Biochemist: A cysteine sits in a nonpolar strip, flanked by charged residues, on our target, a four-helix bundle protein from the PVC group.

The target sequence is MSSLELAEQMEERFLDFVGRICAVVEALPDTKTGRHISGQLIRCGTSPAPNYAEACAAESRADFTHKLGIVLKELRETRIWLKLVVKTGSMKKSKLEALIGECSELMNIIGASIVTTKANTPPKNRRR

The starting minibinder, 74 residues long, is QESKEEKEKQLAEYELLAKQLKKNFKRFKKFLRKRAKKTGDWKLLRRAVNTFRRLMKLLRKLIKEAEEELEEEE

The two are predicted to dock like this:
Amino acid sequence: MSSLELAEQMEERFLDFVGRICAVVEALPDTKTGRHISGQLIRCGTSPAPNYAEACAAESRADFTHKLGIVLKELRETRIWLKLVVKTGSMKKSKLEALIGECSELMNIIGASIVTTKANTPPKNRRR
Amino acid sequence: QESKEEKEKQLAEYELLAKQLKKNFKRFKKFLRKRAKKTGDWKLLRRAVNTFRRLMKLLRKLIKEAEEELEEEE
Repeated sequence: MSSLELAEQMEERFLDFVGRICAVVEALPDTKTGRHISGQLIRCGTSPAPNYAEACAAESRADFTHKLGIVLKELRETRIWLKLVVKTGSMKKSKLEALIGECSELMNIIGASIVTTKANTPPKNRRR
Repeated sequence: QESKEEKEKQLAEYELLAKQLKKNFKRFKKFLRKRAKKTGDWKLLRRAVNTFRRLMKLLRKLIKEAEEELEEEE
């Protein structure tokens, strides 16, 4: 799979994530807490996709890792707000577990990309 | 008292968010269009447009509801 195909898969995955954020917002109660969390989820949940796309267009490793740092920060915030939806009782844990898990997986992927880009050598495989 | 002031702040945040969302969508559309020109696959751009339309509709509804609630508390 080419680097362009990998970037498209990630962009699609971030776009799917936005759609799932929309579903959470649609399900939140029309209360003070629900409206506040809705605004925060829309803000932080929608910015990773364009920042990731910009990172894929970066021409330096420093610019790439900087933009991925922004993505990671926004995903971390999104996960906090999703957990707050559960903790405030605004939605059942069972309805959000998969989305929180996906957010964590996206964070792990972005974090690994930053680490790999900063390294001068391929990941070591001592078993071989 | 604080509830009214918090609703005013929330409405202002929603309006700022609408501006930010439009900016982010323009950026994302730009990069997806660039990618689609290279790959010939326009599916992601179409999906992004549809998802963003859903987001804007949702946000406009939240703004309208916040405005109506603020007027009722006067």

How are swaps in the binder judged?

Structural biologist: Each round is made from, and compared with, the best design so far. Structures and binding changes alike are computed predictions, not measurements.

Biochemist: What does Arg47→Val + Ala48→Ile + Glu69→Pro do?

Structural biologist: Predicted affinity is about the same, so the starting design stays. The binder adopts a different pose, losing salt bridges to target Glu12, Asp16 and Arg35, while its Val47 lands against target Cys22.

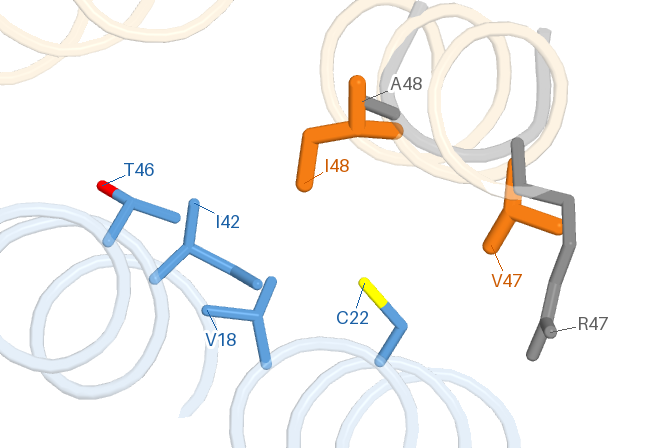
Arg47→Val + Ala48→Ile near target Val18, Cys22, Ile42 and Thr46, with the old binder overlaid on the new pose, old side chains gray, new ones orange and target residues blue. In every panel, a dashed line is a polar contact in that particular model; the text goes by what most predictions agree on, which may be fewer bonds.

Biochemist: And Glu6→Val + Leu44→Gln + Glu69→Tyr?

Structural biologist: Predicted affinity falls sharply. Binder Gln44 hydrogen-bonds to the backbone of target Glu8, but the salt bridges from binder positions 6 and 69 to target Lys32 and Arg35 disappear. Losing them together may be the cost, though no swap is isolated.

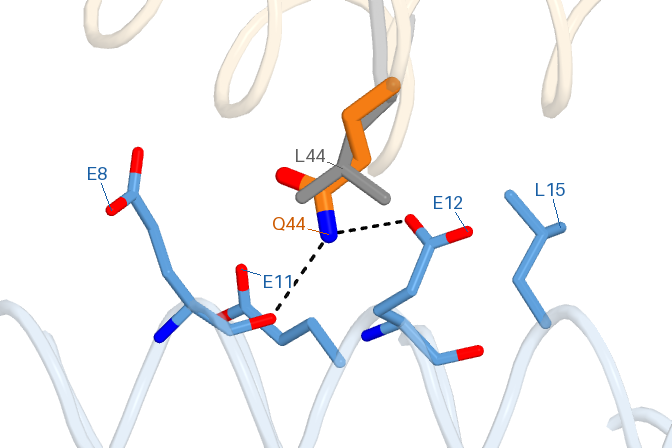
Leu44→Gln beside target Glu8, Glu11, Glu12 and Leu15.

Biochemist: What about Leu17→Gln + Arg27→Ala?

Structural biologist: The modelled interaction holds steady. Binder Gln17 keeps target Gly39 but lets go of Ile42 and Arg43, and Ala27 cannot bridge to target Glu54. New contacts from binder leucines 44, 59 and 62 may compensate.

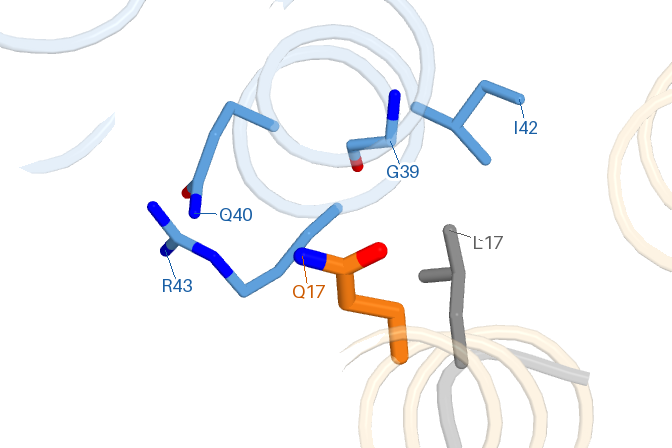
Leu17→Gln beside target Gly39, Ile42 and Arg43.

Biochemist: How does Glu6→Ile + Leu58→Gln fare?

Structural biologist: It is expected to hurt. Leu58, in the binder's second helix, rests against target Cys22, Val25 and Glu26; with glutamine, the pose changes and that position meets target Arg35. A polar amide may suit the original patch poorly, but the bridge to target Lys32 goes too.

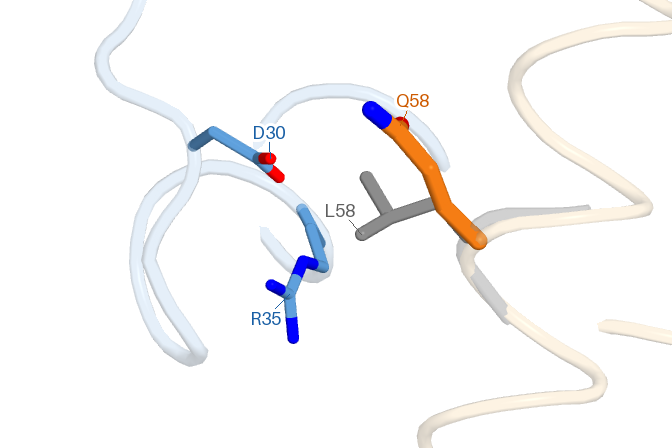
Leu58→Gln near target Asp30 and Arg35, with the old binder overlaid on the new pose.

Biochemist: And Arg35→Glu + Lys43→Asp?

Structural biologist: Predicted affinity hardly moves. Binder position 35 trades its salt bridge with target Glu11 for like charges near Glu8 and Glu11, while position 43 makes no lasting contact. The contacts don't explain this tolerance.

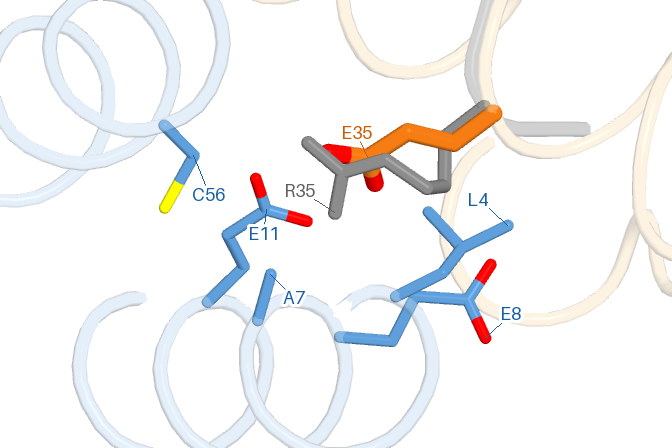
Arg35→Glu near target Leu4, Glu8 and Glu11.

Biochemist: What comes of Phe28→Leu + Leu44→Arg?

Structural biologist: Predicted affinity is similar, so the start remains the best design so far. The binder's smaller Leu28 keeps target Ala49 and Pro50 but loses Leu15 and Ala53. Its Arg44 gains a salt bridge to target Glu12, possibly offsetting that.

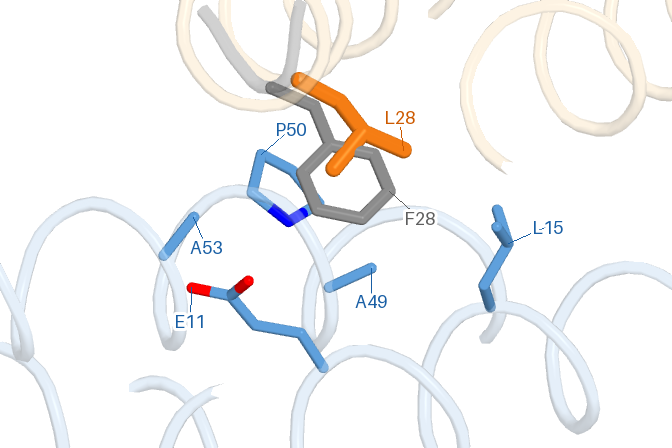
Phe28→Leu among target Leu15, Ala49, Pro50 and Ala53.

Biochemist: And Glu13→Ser + Arg47→Lys?

Structural biologist: Predicted affinity rises, and both swaps carry forward. Binder Lys47 preserves the bridges to target Glu12 and Asp16 and, along with binder Leu44, now touches target Leu15. Position 13 has no stable contact either way. The added packing may help, but neither swap can take sole credit.

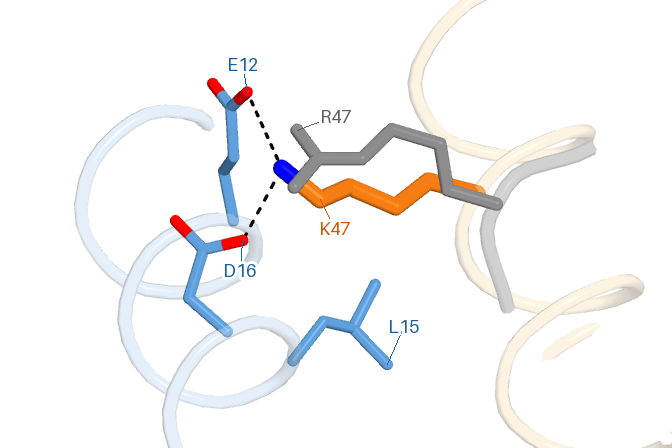
Arg47→Lys beside target Glu12, Leu15 and Asp16.

Biochemist: What about Phe25→His + Arg35→Lys + Arg54→Lys?

Structural biologist: The modelled interaction gets weaker. Binder position 25 loses its glancing contacts, Lys35 keeps target Glu11 but loses Leu4 and Glu8, and Lys54 lacks arginine's hydrogen bond to the backbone of target Gly19. Small losses may add up even when charge is preserved.

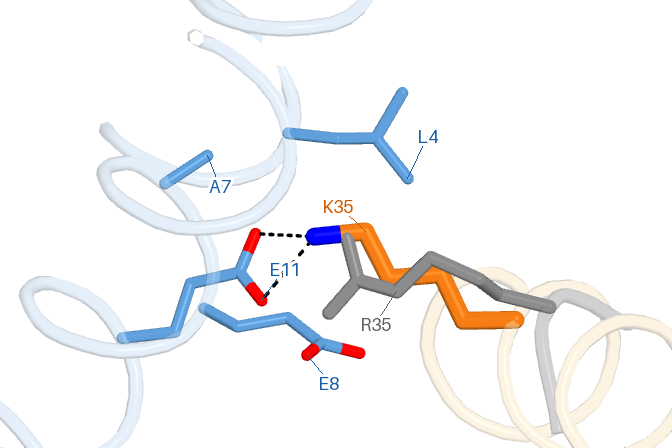
Arg35→Lys near target Leu4, Glu8 and Glu11.

Biochemist: And Leu32→Ile + Leu58→Ile?

Structural biologist: It is expected to make little difference. Binder position 32 still only grazes target Glu11, and Ile58 retains target Cys22 and Glu26 while losing Val25. That patch seems to accept either aliphatic shape.

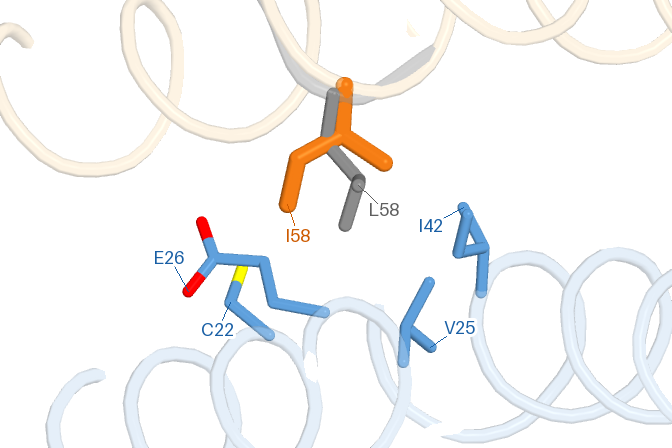
Leu58→Ile beside target Cys22, Val25 and Glu26.

Biochemist: How does Glu2→Leu + Leu55→Tyr do?

Structural biologist: Predicted affinity is lower. Binder Tyr55 adds hydrogen bonds to the backbone of target Val18 and Cys22, yet binder Thr51 loses target Leu15, and the bridges from binder positions 2 and 6 vanish. The larger ring may disturb the fit, or the lost charge pairs may matter.

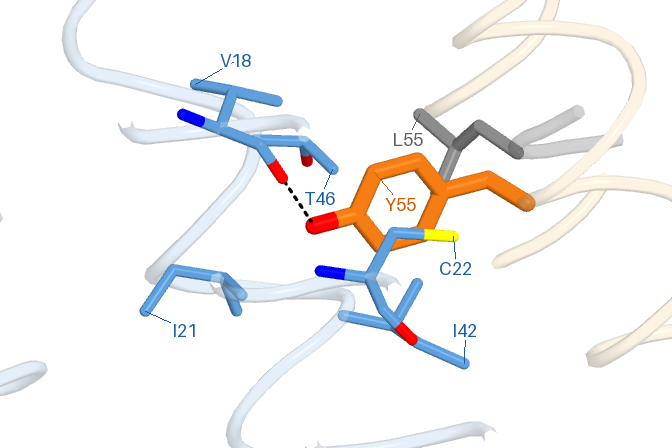
Leu55→Tyr among target Val18, Cys22, Ile42 and Thr46.

Biochemist: And Leu17→Glu + Arg27→Lys?

Structural biologist: Predicted affinity stays level. Binder Glu17 still lies against target Ile42 and Arg43, adding a hydrogen bond to the latter's backbone. Binder Lys27 maintains the bridge to target Glu54.

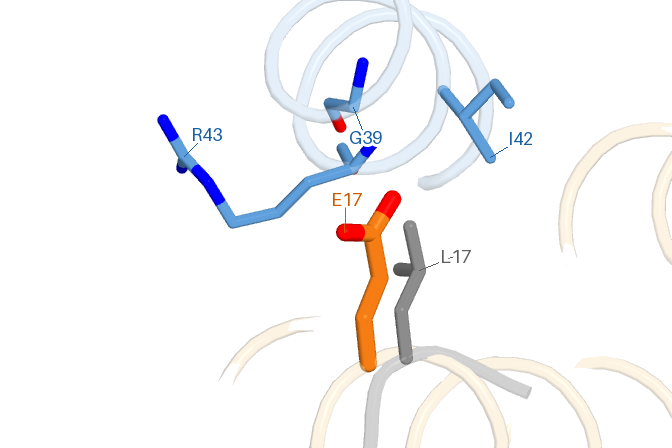
Leu17→Glu beside target Gly39, Ile42 and Arg43.

Biochemist: What does Glu2→Asp + Phe28→Trp give?

Structural biologist: The modelled interaction gets much weaker. Trp28, in the binder's first helix, keeps target Leu15 and Ala49 but loses Pro50 and Ala53, suggesting that the ring is too bulky. However, the shorter Asp2 also loses target Lys32 and Arg35, so the blame may be shared.

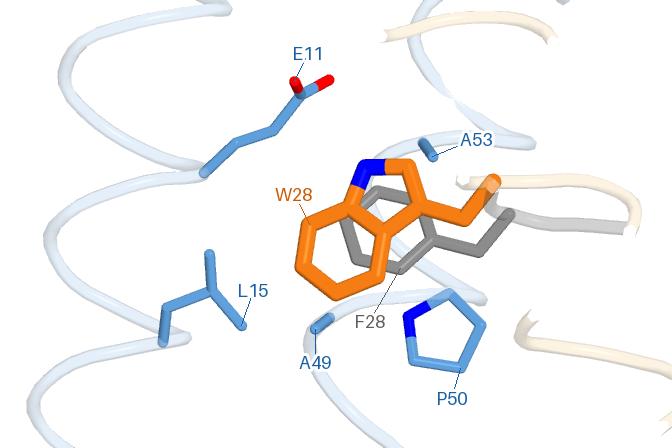
Phe28→Trp among target Leu15, Ala49, Pro50 and Ala53.

Biochemist: And Leu17→Ile + Leu44→Arg + Thr51→Ile?

Structural biologist: Predicted affinity is higher, making this the best design so far. Where leucine lay among acidic side chains, binder Arg44 forms salt bridges with target Glu11 and Glu12 and still touches Leu15. Binder Ile51 covers target Val18 and Gly19, and Ile17 adds target Gly39. Both charge pairing and nonpolar packing plausibly contribute, though Arg44 brings no net gain in its earlier pairing with Leu28.

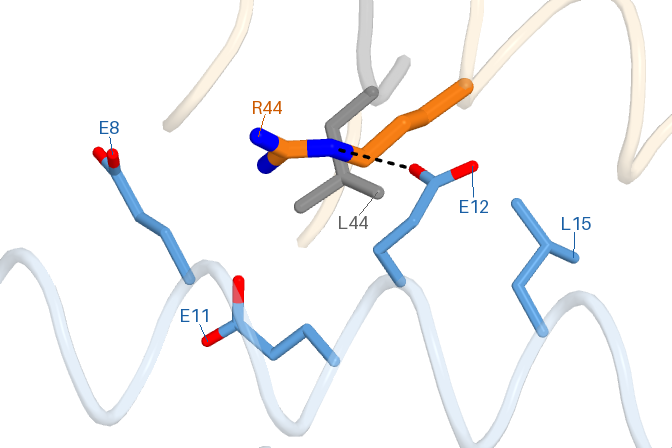
Leu44→Arg beside target Glu8, Glu11, Glu12 and Leu15.

Biochemist: What about Phe31→Tyr + Arg35→Lys?

Structural biologist: Predicted affinity is essentially unchanged. Binder Tyr31 adds a hydrogen bond to target Glu11, and Lys35 keeps the bridges to target Glu8 and Glu11, so lysine seems an adequate substitute here.

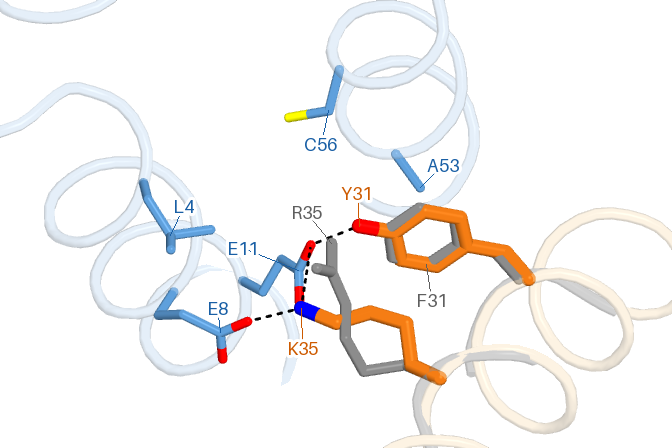
Phe31→Tyr + Arg35→Lys near target Glu8, Glu11 and Ala53.

Biochemist: And Gln10→Glu + Arg54→Lys + Glu72→Ala?

Structural biologist: The modelled interaction is about as strong. Binder Glu10 gains a bridge to target Lys32 while Lys54 loses the one to target Glu26, perhaps an even trade. Binder position 72 stays out of the interface.

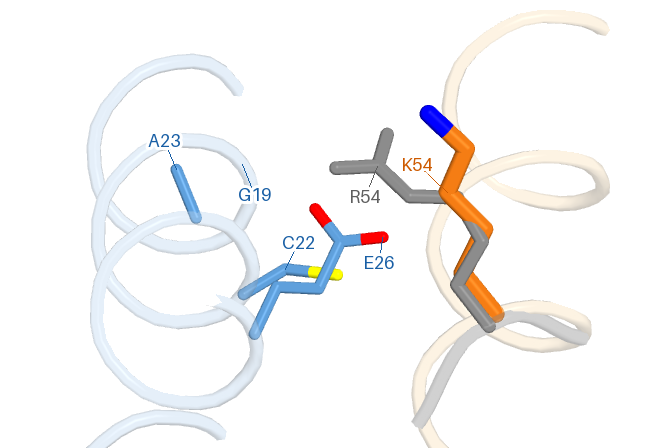
Arg54→Lys beside target Gly19, Cys22 and Glu26.

Biochemist: How about Glu2→Gln + Ser13→Glu?

Structural biologist: It is expected neither to help nor to hurt. Binder Gln2 gives up the bridge to target Lys32, while Glu13 hydrogen-bonds to target Gln40. Serine at 13 therefore seems dispensable.

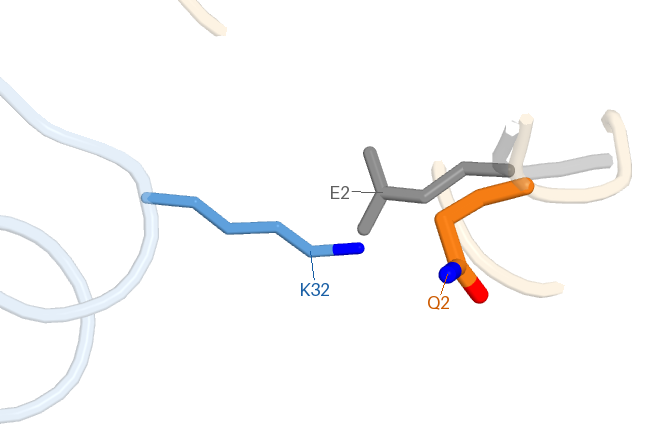
Glu2→Gln near target Lys32.

Biochemist: And Ile17→Asp + Phe31→Tyr + Arg54→Lys?

Structural biologist: Predicted affinity falls. Binder Asp17 loses target Gly39 and Ile42, Lys54 loses target Glu26, and Tyr31 keeps the ring's contacts. The latter swaps both appear in neutral rounds, which casts suspicion on aspartate. Since glutamate is tolerated there, short reach may matter more than charge alone.

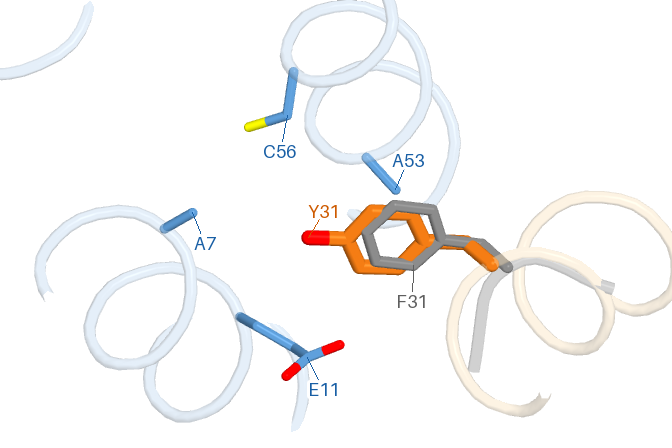
Phe31→Tyr near target Glu11 and Ala53.

Biochemist: Which design comes out best overall?

Structural biologist: The one carrying Glu13→Ser + Leu17→Ile + Leu44→Arg + Arg47→Lys + Thr51→Ile. Its predicted affinity is higher than the start's, and its interface is confidently modelled.

Its sequence is QESKEEKEKQLASYELIAKQLKKNFKRFKKFLRKRAKKTGDWKRLRKAVNIFRRLMKLLRKLIKEAEEELEEEE

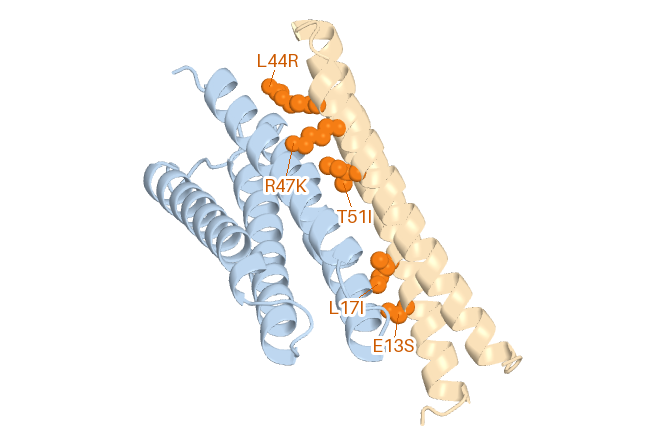
The final complex, with the target pale blue, the binder pale orange and side chains that differ from the start as orange spheres.

Biochemist: So what does this target want from a binder?

Structural biologist: The predictions favor a nonpolar center. Aliphatic side chains at binder positions 51, 55 and 58 cover the strip around target Val18, Cys22 and Val25. Binder Ile17 and Leu21 meet target Ile42 and Thr46, and binder Phe28 sits on target Ala49, Pro50 and Ala53.

Around that center, they favor positive side chains at binder positions 44 and 47, facing target Glu11, Glu12 and Asp16. Binder arginines 27, 35 and 54 also pair with target acids, while binder Glu2 and Glu69 meet target Lys32 and Arg35, although individual bridges often prove expendable.

With the caution that every swap comes in company, the predictions disfavor tryptophan at 28, tyrosine at 55, glutamine at 58, aspartate at 17, and stripping the acids from 6 and 69 together.